Student: The target is a bacterial IraD/Gp25-like domain-containing protein, and the binder is an antibody Fv.

Target: MVRQEQDVEEAIKIILLTRKGERPMRPEFGSDLHRLVFDPNDATSAGMAKRFVMEALARWEPRIEVTDVEAWADVADPGRLILSIHYQFLSTNSIRNLVFPYYVIPGEE

Starting design: VH: QVQLKQSGPGLVQPSQSLSITCTVSGFSLTDYLVHWVRQSPGKGLEWLGVIDDEGNTLYNTPFTSRLSINKDNSKSQVFFKMNSLQSNDTAIYYCARAYSANSDAFDYWGQGTLVTVSA VL: DILLTQSPVILSVSPGERVSFSCRASQSVNFKLHWYQQRTNGSPRLLIKYTEFLADGIPSRFSGSGSGTDFTLSINSVESEDIADYYCQQESGYPLTFGAGTKLELK

How does the antibody sit on it?

Tutor: All structures and outcomes here come from computation, not experiment. Numbering runs sequentially along each chain; H: and L: mark heavy and light residues, and target residues have no prefix.

The heavy chain covers a target loop. H:V50, H:D52 and H:L58 lie against M25, and H:D53 forms a salt bridge with R26. H:N102 hydrogen-bonds to R23 and R26 and rests on F29, while H:D104 and L:E91 pair with R23. The light chain reaches the helices, with L:F31 and L:Y50 on I14, L:F53 on E10, and salt bridges from L:K49 to E10 and L:D56 to R3. L:K32 engages T18 and E22.

Student: Is the variant with H:S103N and L:Y94K worse at binding than the starting design?

Tutor: No, it is predicted to be about equivalent. In CDR-H3, serine only grazes R23, whereas asparagine gains a hydrogen bond to it involving the backbone. In CDR-L3, lysine leans on P24 as tyrosine does. Neither mutation is kept.

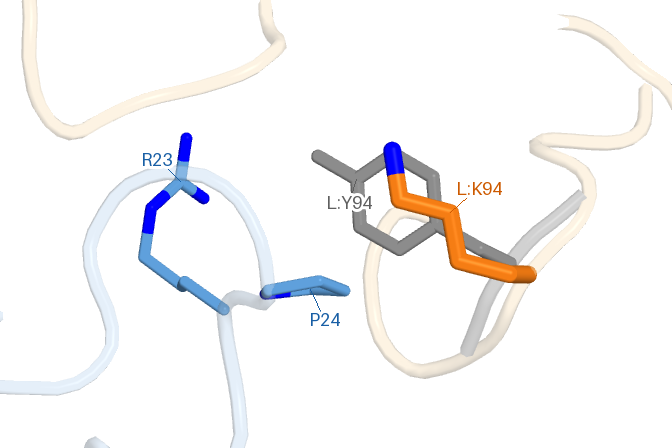
L:Y94K near R23 and P24, with the old side chain gray, the new one orange and target residues blue. Each close-up shows one of several predicted models, with close polar atoms joined by dashes; the text counts only contacts that most of the models share.

Student: What do H:S103W and L:F53H together do to affinity?

Tutor: They reduce predicted affinity. The complex cannot be placed reliably, so the new contacts are unknown. Tryptophan may crowd the space near R23, or histidine in CDR-L2 may replace phenylalanine poorly against E10; the pair cannot tell us which.

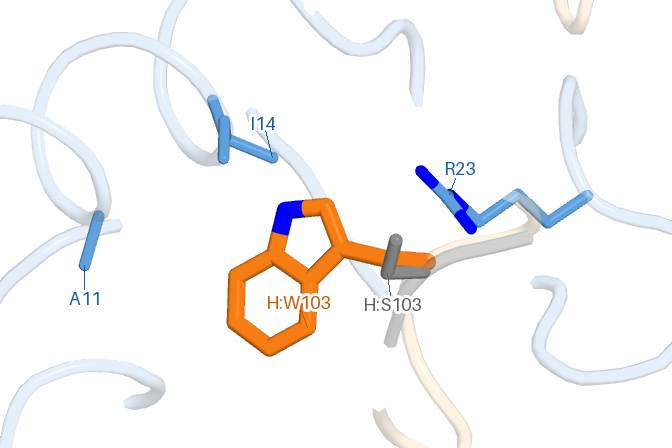
H:S103W with target residues A11, I14 and R23.

Student: Is binding impaired by L:Y50I with L:F53R?

Tutor: No, in the model it is preserved. Isoleucine still meets I14, and arginine adds a salt bridge to E10. But the antibody shifts, gaining a backbone hydrogen bond between H:A101 and R23 while losing the H:D53 bridge to R26, H:V50 on M25 and L:F31 on I14. These may offset one another, and the starting design stays.

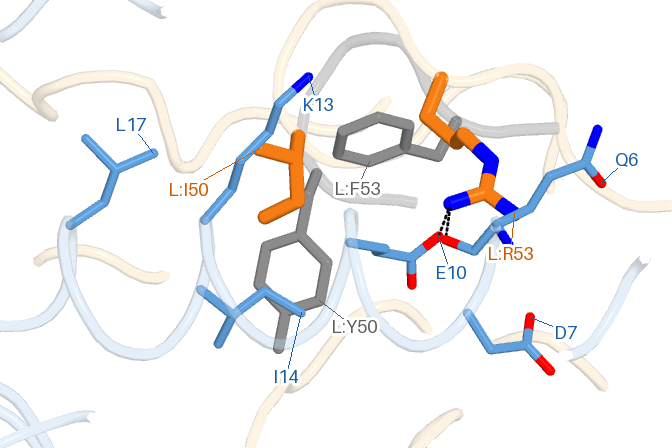
L:F53R and L:Y50I beside target residues including E10 and I14.

Student: Is L:Y50W a gain or a loss for binding?

Tutor: Seemingly a large loss, by prediction. Tyrosine rests against I14, but with tryptophan no dependable binding arrangement emerges. The larger ring may not fit against this helix.

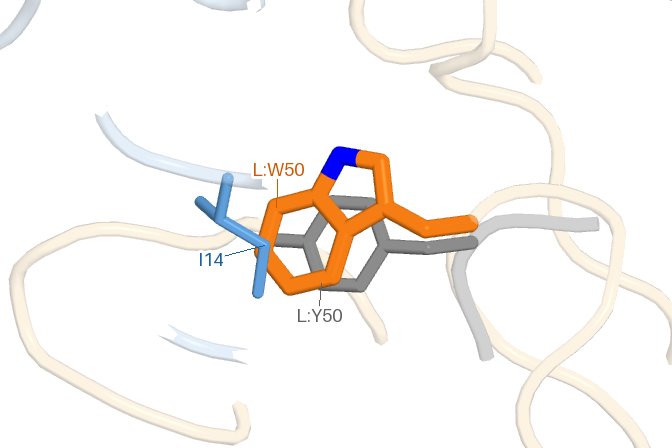
L:Y50W beside the target's I14.

Student: Does the H:S103E variant bind worse than the best design so far?

Tutor: No, it is predicted to bind better, and it is carried forward. Where serine just brushes R23, the longer glutamate reaches I14, and H:Y99 gains a hydrogen bond to D7. An acid near arginine is plausible chemistry, but no salt bridge appears, so added reach and a better-seated loop may be the explanation.

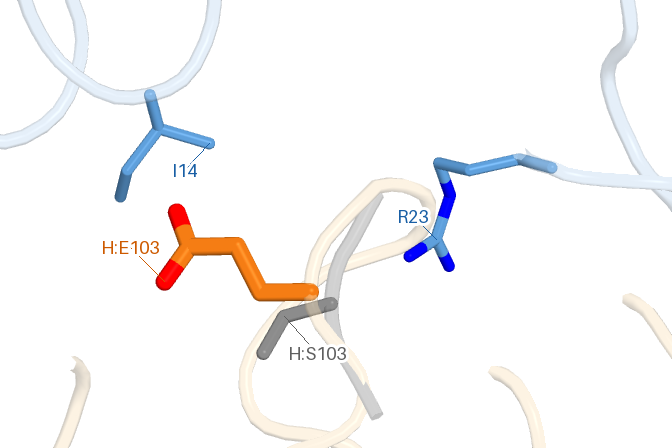
H:S103E with target residues I14 and R23.

Student: What do H:S100D and H:D107V do to affinity?

Tutor: They raise predicted affinity, and both are kept. Neither CDR-H3 position touches the target consistently, before or after. H:E103 trades its I14 contact for a backbone hydrogen bond with R23, L:F53 reaches I14, and the L:K49 bridge to E10 goes. I infer an indirect effect on loop shape, which cannot be assigned to either mutation.

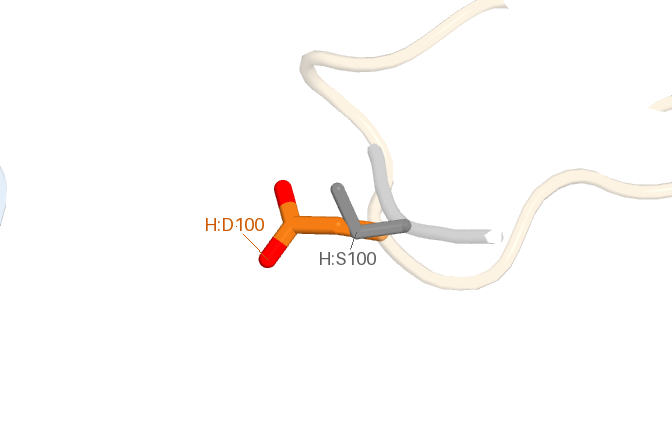
H:S100D, with no target residue near enough to be drawn.

Student: Does L:S92R impair binding?

Tutor: No, predicted binding holds level, and the mutation is not kept. This CDR-L3 serine skims E22. Arginine forms a salt bridge with E109, where L:N30 also gains contact, but it approaches the like-charged R19, and L:K32 fits less closely against T18. Attraction and repulsion may cancel.

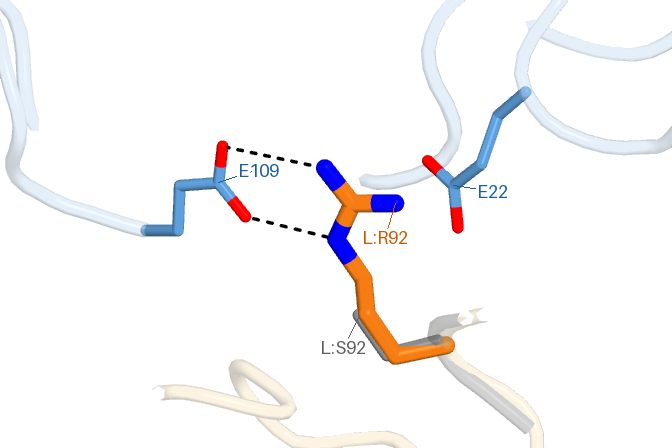
L:S92R with target residues E22 and E109.

Student: Is H:D52N a gain or a loss?

Tutor: A predicted gain, and it joins the best design so far. Both side chains lie against M25 from CDR-H2, but asparagine also hydrogen-bonds to its backbone. An amide can donate a hydrogen bond where a charged aspartate cannot, which probably explains the benefit, even though L:K32 loses some packing against T18.

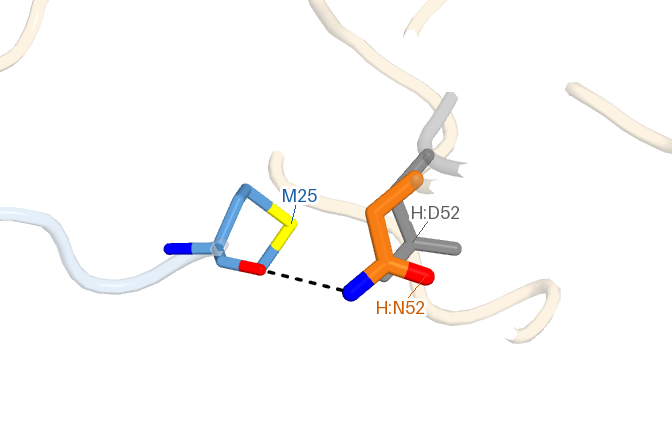
H:D52N beside the target's M25.

Student: Is the H:A101K variant a worse binder?

Tutor: No, the prediction is about the same, so alanine stays. It has only glancing contact with R23 and R26 from CDR-H3. Lysine lies along R26 but brings positive charges together, perhaps spending whatever the extra contact earns.

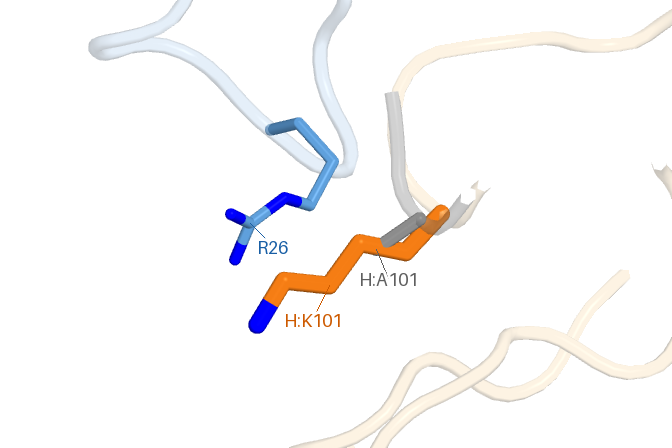
H:A101K beside the target's R26.

Student: What happens to affinity with H:L33Y and H:N102R?

Tutor: Predicted affinity drops sharply. In CDR-H1, tyrosine replaces leucine's packing against R26 with hydrogen bonds to R26 and the M25 backbone. Arginine retains the R23 and F29 contacts and bonds to the W60 backbone, but gives up asparagine's bond to R26. L:F53 also leaves I14.

The new bonds look attractive, so the contacts explain this poorly. Another positive charge near R23 and R26 could be costly, but either mutation may be responsible.

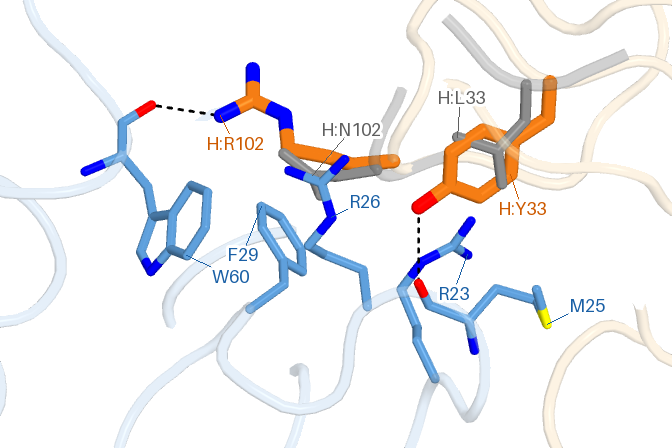
H:N102R and H:L33Y among R23, M25, R26, F29 and W60.

Student: Is binding impaired by H:E103D?

Tutor: Yes, the model has it impaired, so glutamate stays. With aspartate, the backbone hydrogen bond to R23 fades to a faint contact, and L:F53 loses I14, although H:L33 picks up M25. The charge is unchanged, which suggests that glutamate's length helps position the loop.

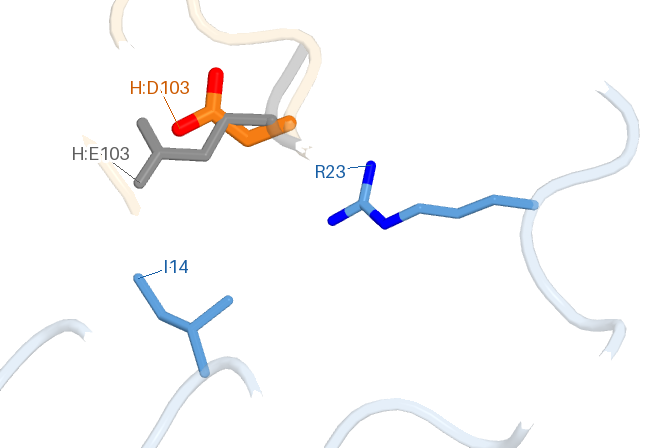
H:E103D with target residues I14 and R23.

Student: Would you call L:K32Y a gain or a loss?

Tutor: A heavy predicted loss. This CDR-L1 lysine hydrogen-bonds to T18 and forms a salt bridge with E22. Tyrosine can hydrogen-bond to both but has no charge to pair with E22. Despite some new contacts elsewhere, H:N52, H:Y99 and H:N102 lose their bonds to M25, D7 and R26 respectively. Both the missing charge and the ring's bulk may unsettle the interface.

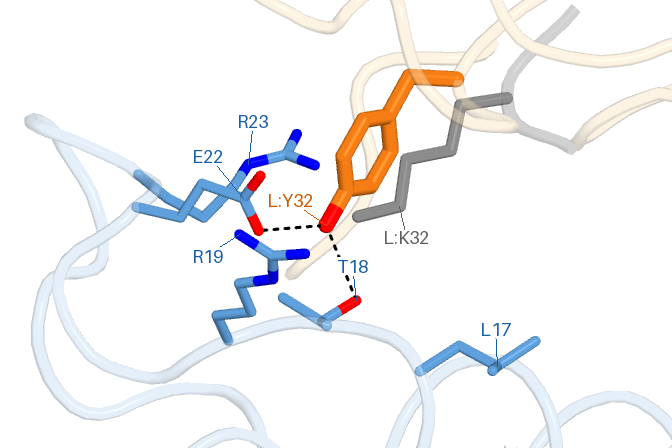
L:K32Y among target residues including T18, E22 and R23.

Student: Now that H:N52 is present, is the L:S92R variant worse than the best design so far?

Tutor: No, it is again predicted to be equivalent. Serine makes no lasting contact here. Arginine rests against E22 without a salt bridge and is still close to R19, so there is no evident benefit.

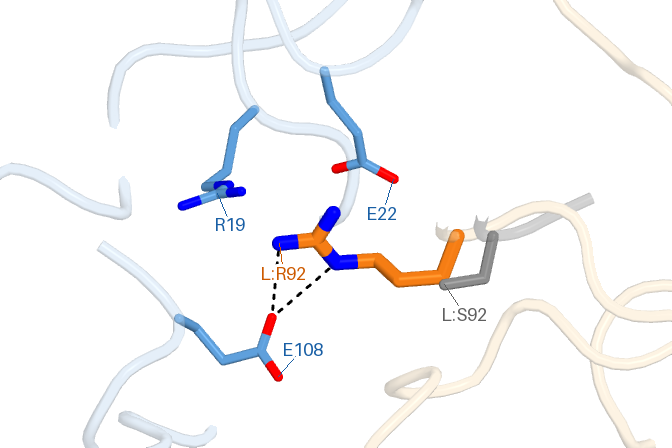
L:S92R with target residues R19, E22 and E108.

Student: What does L:Y50I do to affinity on its own?

Tutor: It greatly reduces predicted affinity. Isoleucine still touches I14, but L:F31 and L:F53 both lose that residue, and the bond from H:Y99 to D7 goes. New packing by L:K32 and H:L33 apparently cannot compensate. Tyrosine may organize the aromatic cluster around I14. The earlier neutral variant included L:F53R and had a different heavy chain, so either difference could have masked the cost.

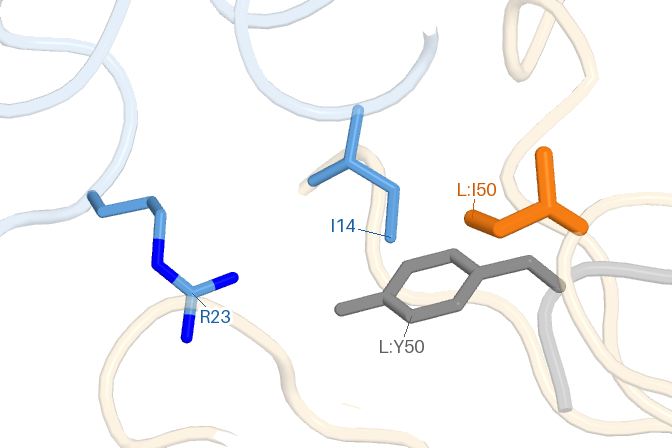
L:Y50I with target residues I14 and R23.

Student: Do H:N102F and L:K32L together impair binding?

Tutor: Yes, severely, according to the prediction. Phenylalanine contacts A11, I14 and F29 and retains the backbone bond with R23, but drops the bond to R26. Leucine abandons T18 and E22. New backbone bonds to R26 appear, yet the salt bridges from H:D53 and H:D104 vanish, and H:E103 approaches the like-charged E10. Hydrophobic contact seems a poor exchange for this polar network, though the two mutations cannot be separated.

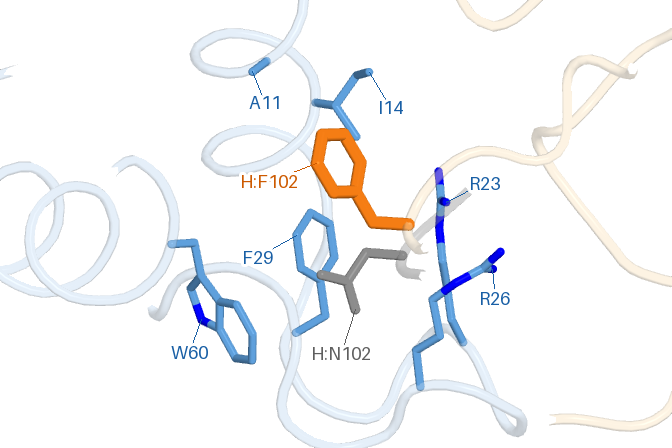
H:N102F among target residues including I14, R23, R26 and F29.

Student: Is H:V50S a gain or a loss?

Tutor: Seemingly neither; the prediction is a wash, and valine stays. The smaller serine in CDR-H2 hardly reaches M25, but H:L33 now meets that methionine and may make up for the lost packing.

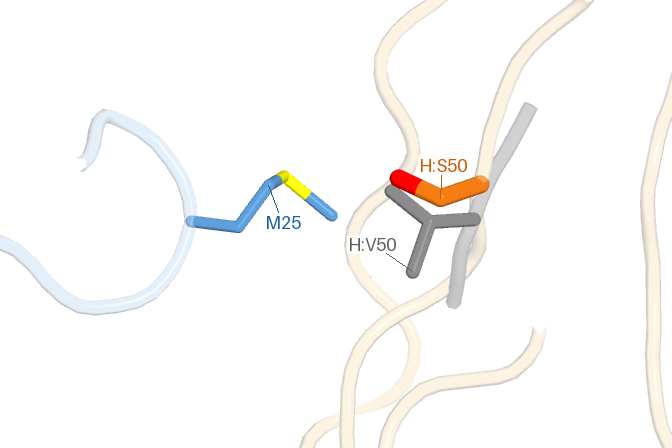
H:V50S beside the target's M25.

Student: Is the variant combining H:V50S and L:S92R worse at binding?

Tutor: No, its predicted binding is comparable, and neither is adopted. Serine again loosens the M25 contact as H:L33 steps in, and arginine sits against E22 near R19. H:Y99 loses its bond to D7 without an evident penalty, so that bond alone is unlikely to explain the earlier large losses.

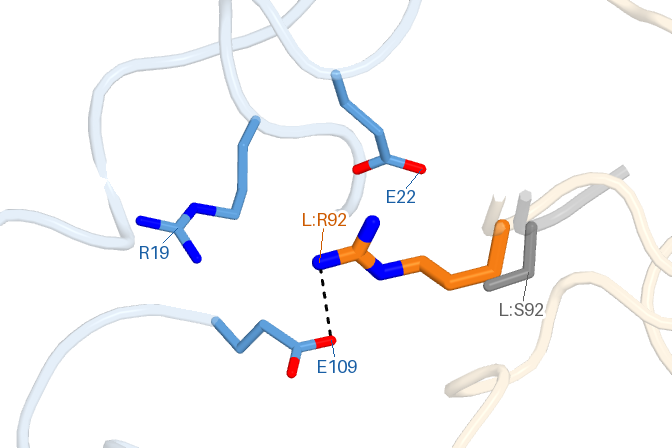
L:S92R with target residues R19, E22 and E109.

Student: What does H:N56Y do to affinity?

Tutor: It leaves predicted affinity about where it is. Asparagine and tyrosine both sit at the fringe of M25 in CDR-H2, so the ring apparently finds nothing useful to cover. It is not kept.

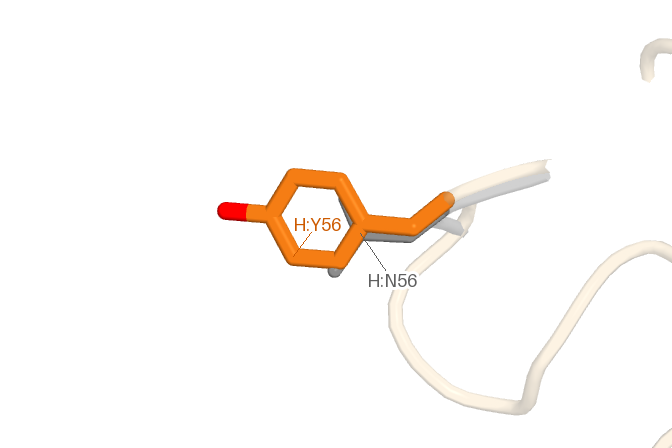
H:N56Y, with no target residue within drawing range.

Student: Which design is best overall?

Tutor: The one carrying H:D52N, H:S100D, H:S103E and H:D107V, with the light chain unchanged. It is predicted to bind far better than the start, and its interface is modelled with confidence.

Final design: VH: QVQLKQSGPGLVQPSQSLSITCTVSGFSLTDYLVHWVRQSPGKGLEWLGVINDEGNTLYNTPFTSRLSINKDNSKSQVFFKMNSLQSNDTAIYYCARAYDANEDAFVYWGQGTLVTVSA VL: DILLTQSPVILSVSPGERVSFSCRASQSVNFKLHWYQQRTNGSPRLLIKYTEFLADGIPSRFSGSGSGTDFTLSINSVESEDIADYYCQQESGYPLTFGAGTKLELK

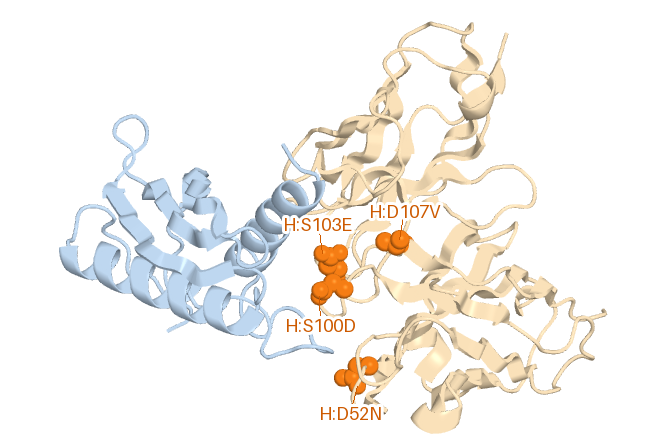
The whole final complex, with the target pale blue, the binder pale orange and side chains that differ from the start as orange spheres.

Student: What does this target want from a binder?

Tutor: Around its arginine-bearing loop, the predictions favor acids and amides: H:D104 and L:E91 against R23, H:D53 against R26, and H:N102 bonding to both. They prefer glutamate to serine or aspartate at H:103, and asparagine at H:52 for the M25 backbone, with hydrophobic neighbors covering the methionine side chain. H:D100 and H:V107 are favored as a pair, apparently indirectly.

On the light-chain side, they favor lysine at L:32 for T18 and E22, and an aromatic cluster of L:F31, L:Y50 and L:F53 around I14, with L:D56 pairing with R3 farther along.

They argue against tryptophan or a lone isoleucine substitution at L:50, and against an uncharged L:32. Replacing H:N102 looks risky, though it only occurs alongside other mutations. Added positive charge near R19 or R26 brings no predicted gain, nor does a larger ring at H:56. New contacts appear worthwhile only when the existing network largely survives them.